# Mutating a minibinder against a Fagaceae cystatin domain protein

The surface covered by the binder was a largely helical patch, edged by strands and loops, on a cystatin domain-containing protein from Fagaceae. All structures and binding outcomes here were predicted, and none was measured.

Target sequence: MKALNCFYLLSLLTLSLYATAMGGTGVFLDKGGWQPIRDVKDPFIQTLGWISVTQHNKRTGPPLSFVEVFKADIRKDKGTYYRVDLTAKDRLVSKKYQAIILELEEGLDLMSFTPLGR

Starting binder, 93 residues: ERERRREKRAEFIELFESFLEIVEKDENGGSSFSPEDFDELFEAFEEAAEDSDDADIAYIARHFGELLYKYQDSPDANRSAKKILREFRRFLR

Modelled complex:
Amino acid sequence: MKALNCFYLLSLLTLSLYATAMGGTGVFLDKGGWQPIRDVKDPFIQTLGWISVTQHNKRTGPPLSFVEVFKADIRKDKGTYYRVDLTAKDRLVSKKYQAIILELEEGLDLMSFTPLGR
Amino acid sequence: ERERRREKRAEFIELFESFLEIVEKDENGGSSFSPEDFDELFEAFEEAAEDSDDADIAYIARHFGELLYKYQDSPDANRSAKKILREFRRFLR
Repeated sequence: MKALNCFYLLSLLTLSLYATAMGGTGVFLDKGGWQPIRDVKDPFIQTLGWISVTQHNKRTGPPLSFVEVFKADIRKDKGTYYRVDLTAKDRLVSKKYQAIILELEEGLDLMSFTPLGR
Repeated sequence: ERERRREKRAEFIELFESFLEIVEKDENGGSSFSPEDFDELFEAFEEAAEDSDDADIAYIARHFGELLYKYQDSPDANRSAKKILREFRRFLR
């Protein structure tokens, strides 16, 4: 068990150095935070982006047109949350957004939808 | 014609709800639908989406079958895919 604990600590240090080199802050795998989803092109993940845009459009006036999800993360903490970074067109201009979706027993609920930079 | 589009949309919704009933049956666990059922629904979506304003309907058509097929063997993933199908239905209304 002692050797296993040392390996675990070394893995955490390696991940921390990797996160720092990538410019990430506070992102650690296996710590209960957001974990990256490897297959962003998975139809389920892409459809979460589409749902985020369609629910956003119902809540706000100007409709956006969904294009794609290009980054996604999952968090399981008293529920399953998805965080998706997506491209959508505002009329003819592509813009980037971040959405957070909570998975409920009966559906999917858009928790937030915010622009990502300009 | 708007009335013709509404009739085609209503026919599609009826077909889609029939598939949802099949998919949501507990006893079969999703094994009772066939690829031909997807083909009929996919053709109906493509016909409805030939109008340039139906990009979202075309999205539903392209991904509905993939979601069901890919996740039918995992109860949690299948349940999540069914939630997406209910969002598709909500959008179509």

The starting design could not be placed on the target with confidence. Each round mutated the incumbent, meaning the best design so far, and was compared with it.

## Round 1: I60→W

I60→W, in the binder's third helix, ranked worse than the start. Tryptophan offers much more hydrophobic surface than isoleucine, but neither design had a reliable placement, so contacts could not explain the result.

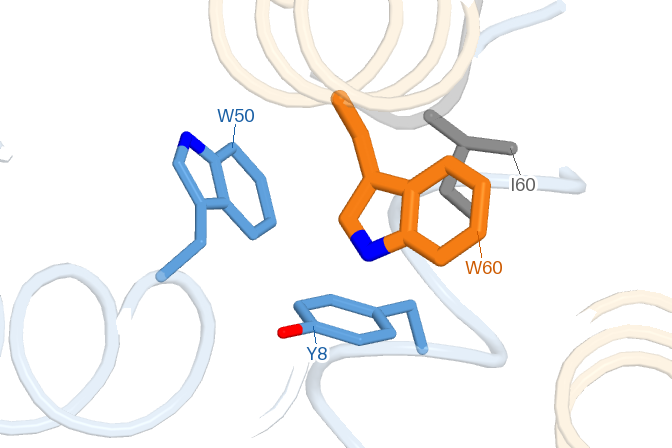
I60→W near target Y8 and W50, with the old binder overlaid on the new pose, the old side chain gray, the new one orange and target residues blue. Only one of the repeated predictions is pictured each time, with dashes for its possible hydrogen bonds; some don't hold up in repeat predictions, and the text doesn't count them.

## Round 2: E66→Q

With E66→Q, predicted affinity increased, giving a new incumbent. The binder now had a credible pose, in which Q66 on helix 3 grazed target P43. So light a contact explained little, but removing a negative charge near target D42 may have eased repulsion.

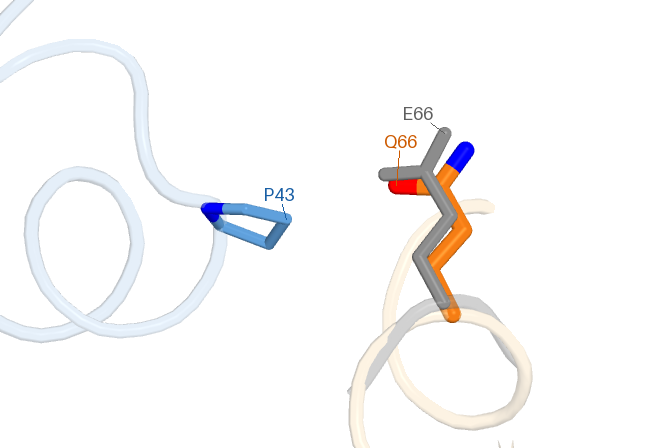
E66→Q beside target P43.

## Round 3: I84→F

I84→F came out far behind in the prediction. From helix 4, the isoleucine had nestled against target F44, T47 and L108. With phenylalanine the placement became uncertain, suggesting that the larger, rigid ring fitted poorly.

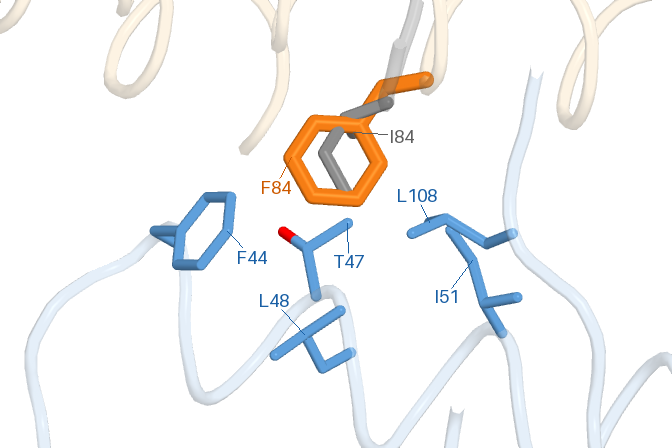
I84→F with target F44, T47, L48, I51 and L108.

## Round 4: L67→F/I84→F

The pair L67→F/I84→F also ranked far worse. Binder L67, on helix 3, had rested against target P43 and F44, sharing the latter with I84. Enlarging both left no dependable pose, although I84→F alone had already done that.

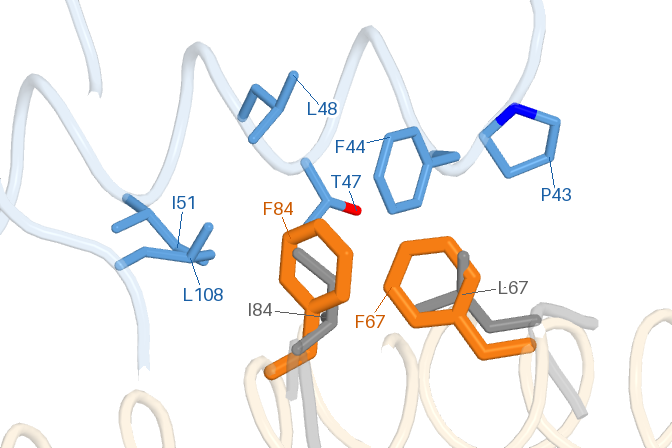
L67→F/I84→F with target P43, F44, T47, I51 and L108.

## Round 5: S80→T/R90→K

Predicted affinity decreased sharply with S80→T/R90→K, both in helix 4. The serine had touched target F44 and hydrogen-bonded to target E103, while the arginine had only brushed target K58. Both swaps were conservative, yet the pose became unreliable, and neither could be blamed individually.

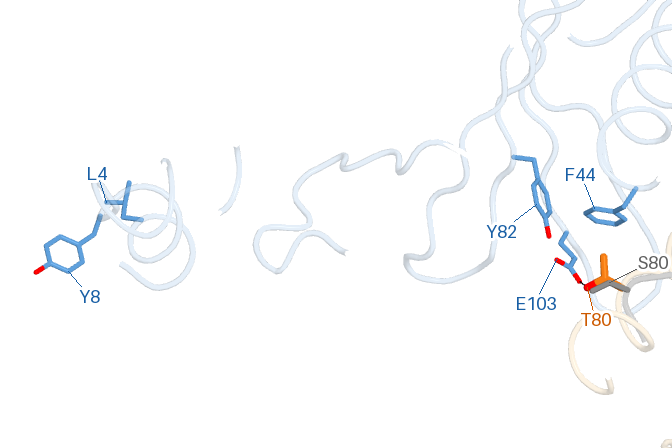
S80→T with target F44, Y82 and E103.

## Round 6: L67→F

On its own, L67→F ranked worse. Leucine's fit against target P43 and F44 gave way to an uncertain placement, so this site probably needed a particular shape as well as hydrophobicity.

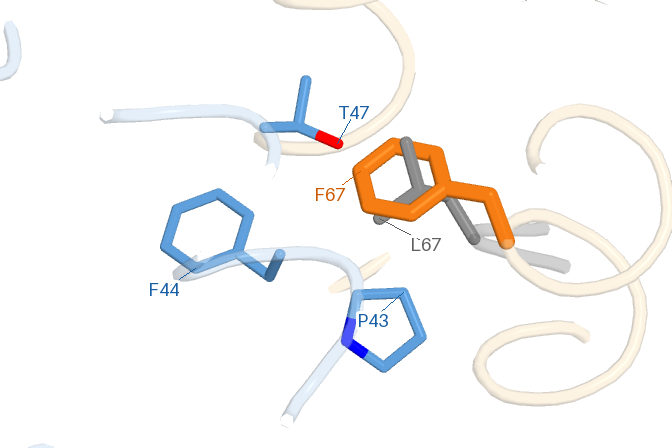
L67→F with target P43, F44 and T47.

## Round 7: Y59→F/A77→L

Y59→F/A77→L came out ahead in the prediction, and both mutations joined E66→Q in the incumbent. On helix 3, Y59 had lain against target W50 and F66. The phenylalanine kept those partners and added target T47, perhaps settling better without a polar hydroxyl.

Position 77 made no consistent target contact before or after, though leucine adds hydrophobic surface to helix 4. The credit could not be divided.

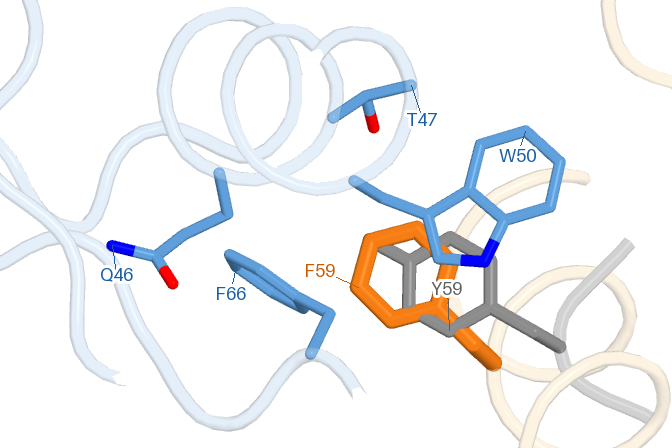
Y59→F with target Q46, T47, W50 and F66.

## Round 8: L67→F

In the updated incumbent, L67→F again ranked worse. This time the pose was credible, and both leucine and phenylalanine touched target P43. The ring found no new partner, and the contacts left the decline unexplained.

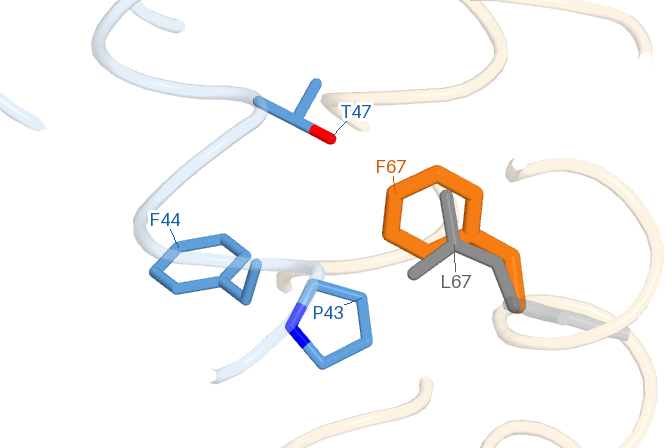
L67→F near target P43, F44 and T47, with the old binder overlaid on the new pose.

## Round 9: D73→E/E87→Y

Predicted affinity increased with D73→E/E87→Y, and both were carried forward. Binder position 73, in a loop, had no lasting target contact in either form. On helix 4, E87 had met only target I51, whereas Y87 lay against target W50, I51 and Q55 and hydrogen-bonded to T54. Binder I84 also reached target I51.

Tyrosine plausibly suited this mixed surface, offering a ring to the nonpolar residues and a hydroxyl to the polar ones. This round alone could not separate the two mutations.

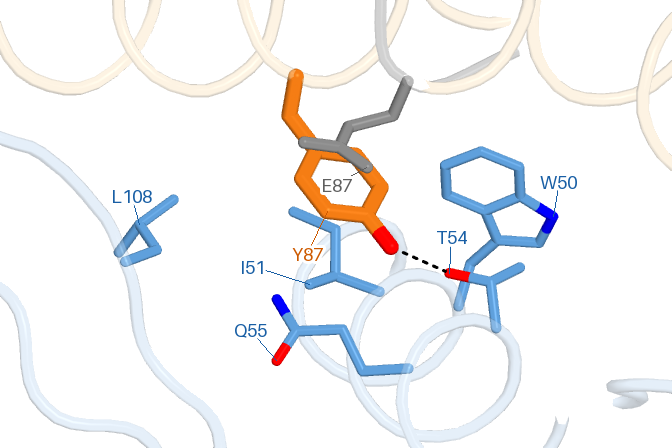
E87→Y with target W50, I51, T54 and Q55.

## Round 10: S80→T/I84→F

S80→T/I84→F fell behind the incumbent in the prediction. T80 kept serine's contact with target F44 and its hydrogen bond to E103. F84 added target L48 and L108 to isoleucine's F44, T47 and I51, but the binder moved. The extra contacts may have come at the expense of the overall fit.

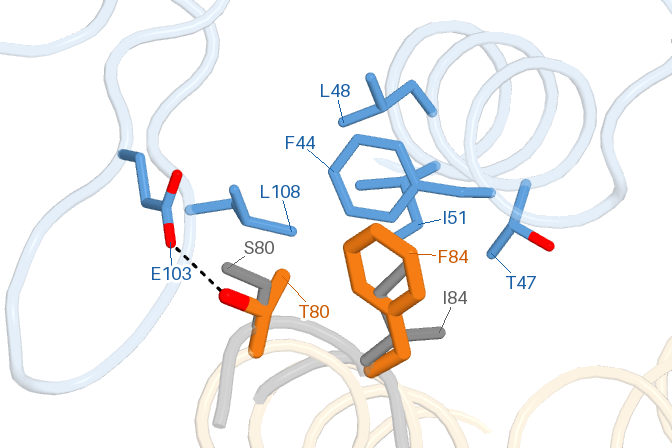
S80→T/I84→F with target F44, T47, L48, I51, E103 and L108.

## Round 11: Y87→E

The reversion Y87→E ranked worse. Glutamate retained target I51 but gave up W50, Q55 and the hydrogen bond to T54, and binder D56 stopped leaning on target W50. New contacts from binder F59 to target Q46 and binder K83 to target L108 did not compensate. Because E73 stayed in place, this round isolated the tyrosine's benefit.

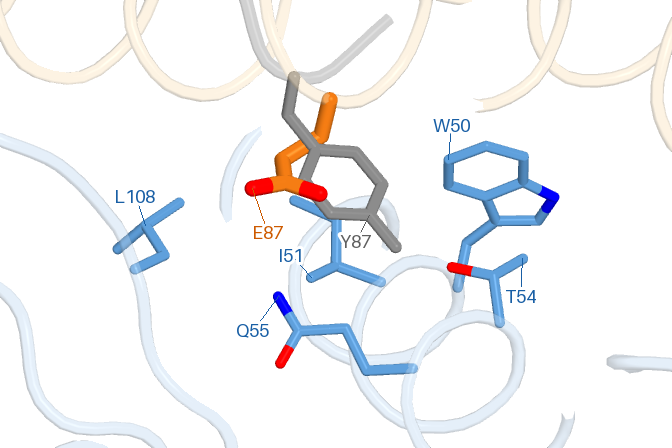
Y87→E with target W50, I51, T54 and Q55.

## Round 12: F42→Y/S80→H

F42→Y/S80→H brought a large decrease in predicted affinity. On binder helix 2, F42 had skimmed target M1 and L4, a contact that the tyrosine did not sustain. H80, like serine, touched target F44 and hydrogen-bonded to E103.

However, the binder repositioned. Its Y71 lost target D42 and F44, and its I84 lost target I51, while its R79 gained a salt bridge to target E103. Histidine's bulk may have displaced the helices, but the mutation at 42 could also have contributed.

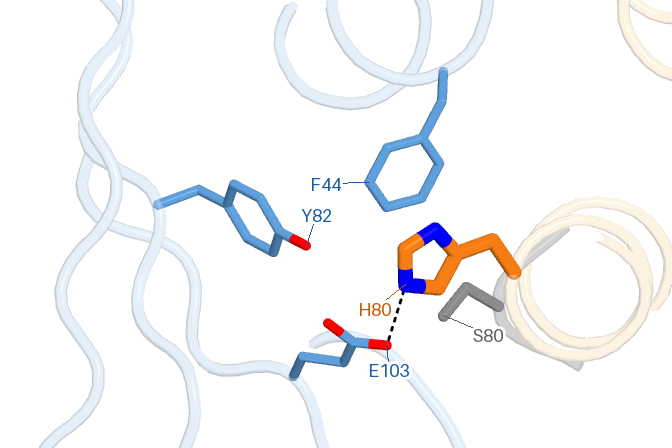
S80→H with target F44, Y82 and E103.

## Round 13: L67→F/I84→F

Repeated on the current incumbent, L67→F/I84→F ranked far worse. F67 added target T47 to P43 and F44, and F84 again added target L48 and L108. Meanwhile binder H63 lost target P43, and binder Y71 lost both its hydrogen bond to target D42 and its contact with F44. The rings apparently gained contacts at their neighbors' expense.

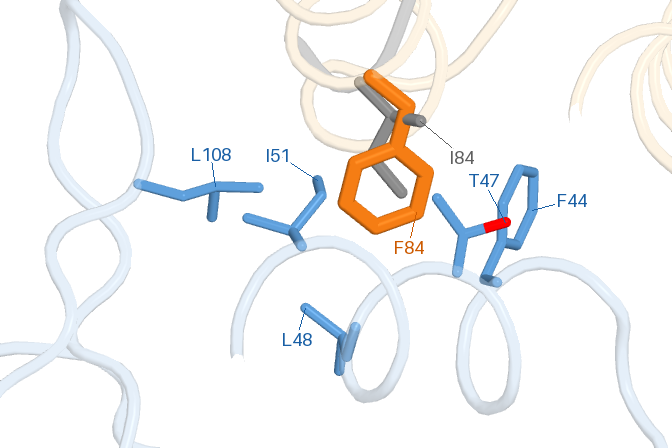
I84→F with target F44, T47, L48, I51 and L108.

## Round 14: R5→K/Y87→E

Predicted affinity decreased with R5→K/Y87→E. Neither arginine nor lysine at position 5, on helix 1, engaged the target consistently. Position 87 was reduced to touching target I51, and the binder sat differently. Losing the tyrosine was the likely cause, given round 11.

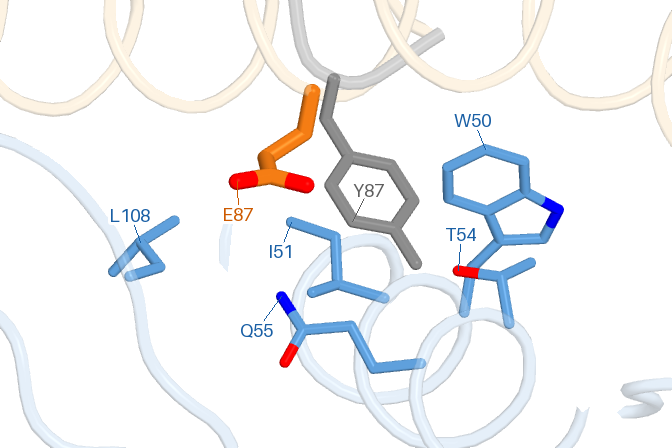
Y87→E alongside target W50, I51, T54 and Q55.

## Round 15: A55→P/Y87→E

A55→P/Y87→E came out behind in the prediction. Position 55, on helix 3, had no regular target partner with either residue. In an altered pose, E87 touched target I51 and hydrogen-bonded to Q55, and binder K83 reached target L108. The new hydrogen bond apparently could not replace the tyrosine's broader coverage, though proline's own effect was unresolved.

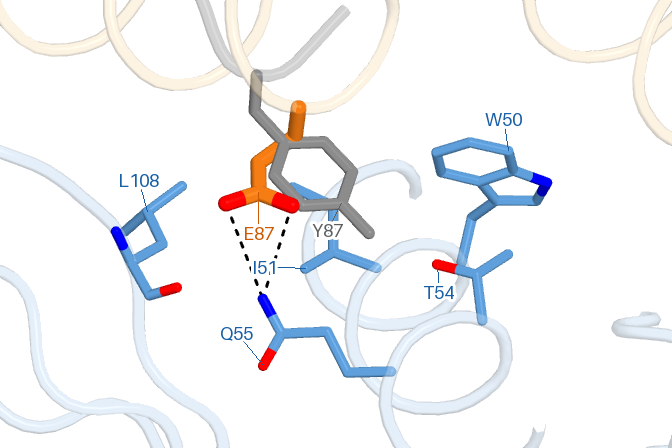
Y87→E near target W50, I51, T54 and Q55.

## Round 16: S80→T

By itself, S80→T ranked worse. Threonine preserved the contact with target F44 and the hydrogen bond to E103, but binder I84, one turn along, lost target I51. Even an extra methyl group may have been enough to nudge helix 4.

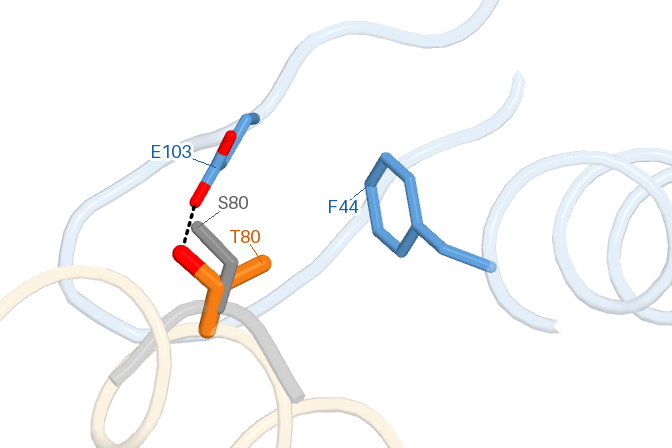
S80→T with target F44 and E103.

## Round 17: H63→A/Y87→E

With H63→A/Y87→E, predicted affinity decreased steeply. On helix 3, H63 had rested on target P43, whereas alanine merely grazed target T47. E87 again kept only target I51. The binder moved, its Y71 leaving target D42 and F44 and its I84 leaving target I51, although its K83 picked up target L108.

The drop exceeded that of Y87→E alone, suggesting that the histidine helped seat helix 3, but H63→A was never tested separately.

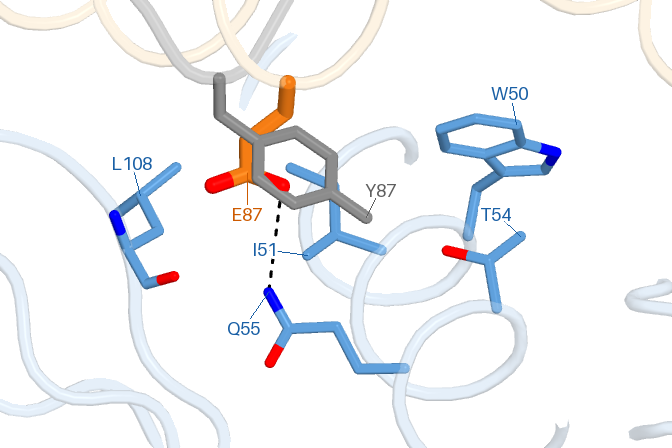
Y87→E beside target W50, I51, T54 and Q55.

## The final design

The best design was the incumbent from round 9, carrying Y59→F/E66→Q/D73→E/A77→L/E87→Y. It ranked far better than the start and had a confidently predicted interface, in which binder L77 also touched target L13.

Final sequence: ERERRREKRAEFIELFESFLEIVEKDENGGSSFSPEDFDELFEAFEEAAEDSDDADIAFIARHFGQLLYKYQESPDLNRSAKKILRYFRRFLR

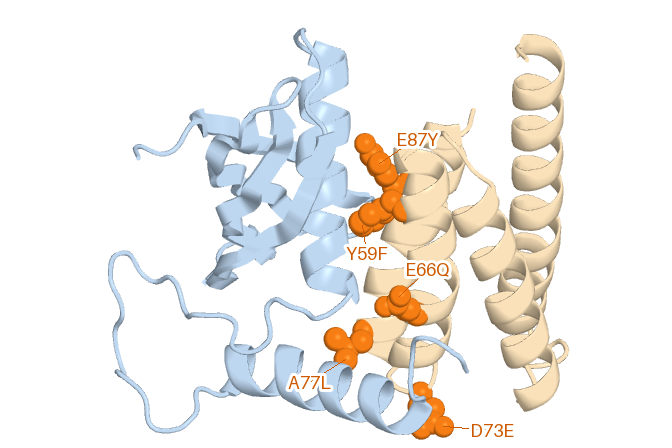
The final complex, with the target pale blue, the binder pale orange and the side chains that differ from the start as orange spheres.

## What this target wants from a binder

The predictions favored binder helices 3 and 4 lying along the target's helical stretch from P43 to Q55. Binder F59, I60, Y87, F88 and F91 gathered around target W50, with D56 adding a hydrogen bond. The clearest preference there was tyrosine over glutamate at 87, combining an aromatic ring with a hydrogen bond to target T54.

Around target P43 and F44, the predictions favored modest side chains on the binder: aliphatic leucine at 67 and isoleucine at 84, and a small serine at 80 bonding to target E103. Neutral glutamine did better than glutamate at 66, and histidine at 63 appeared worth keeping.

At the edges, binder K70 and K83 formed salt bridges with target D42 and E103 respectively, and binder Y71 bridged target D42 and F44. These three were never mutated, but Y71's contacts vanished in several of the largest declines.

The predictions argued against phenylalanine at binder positions 67 and 84, threonine or possibly histidine at 80, and glutamate at 66 or 87. Added bulk paid off where it appeared to cover available surface, as at 87, and fared badly where it appeared to dislodge neighboring contacts.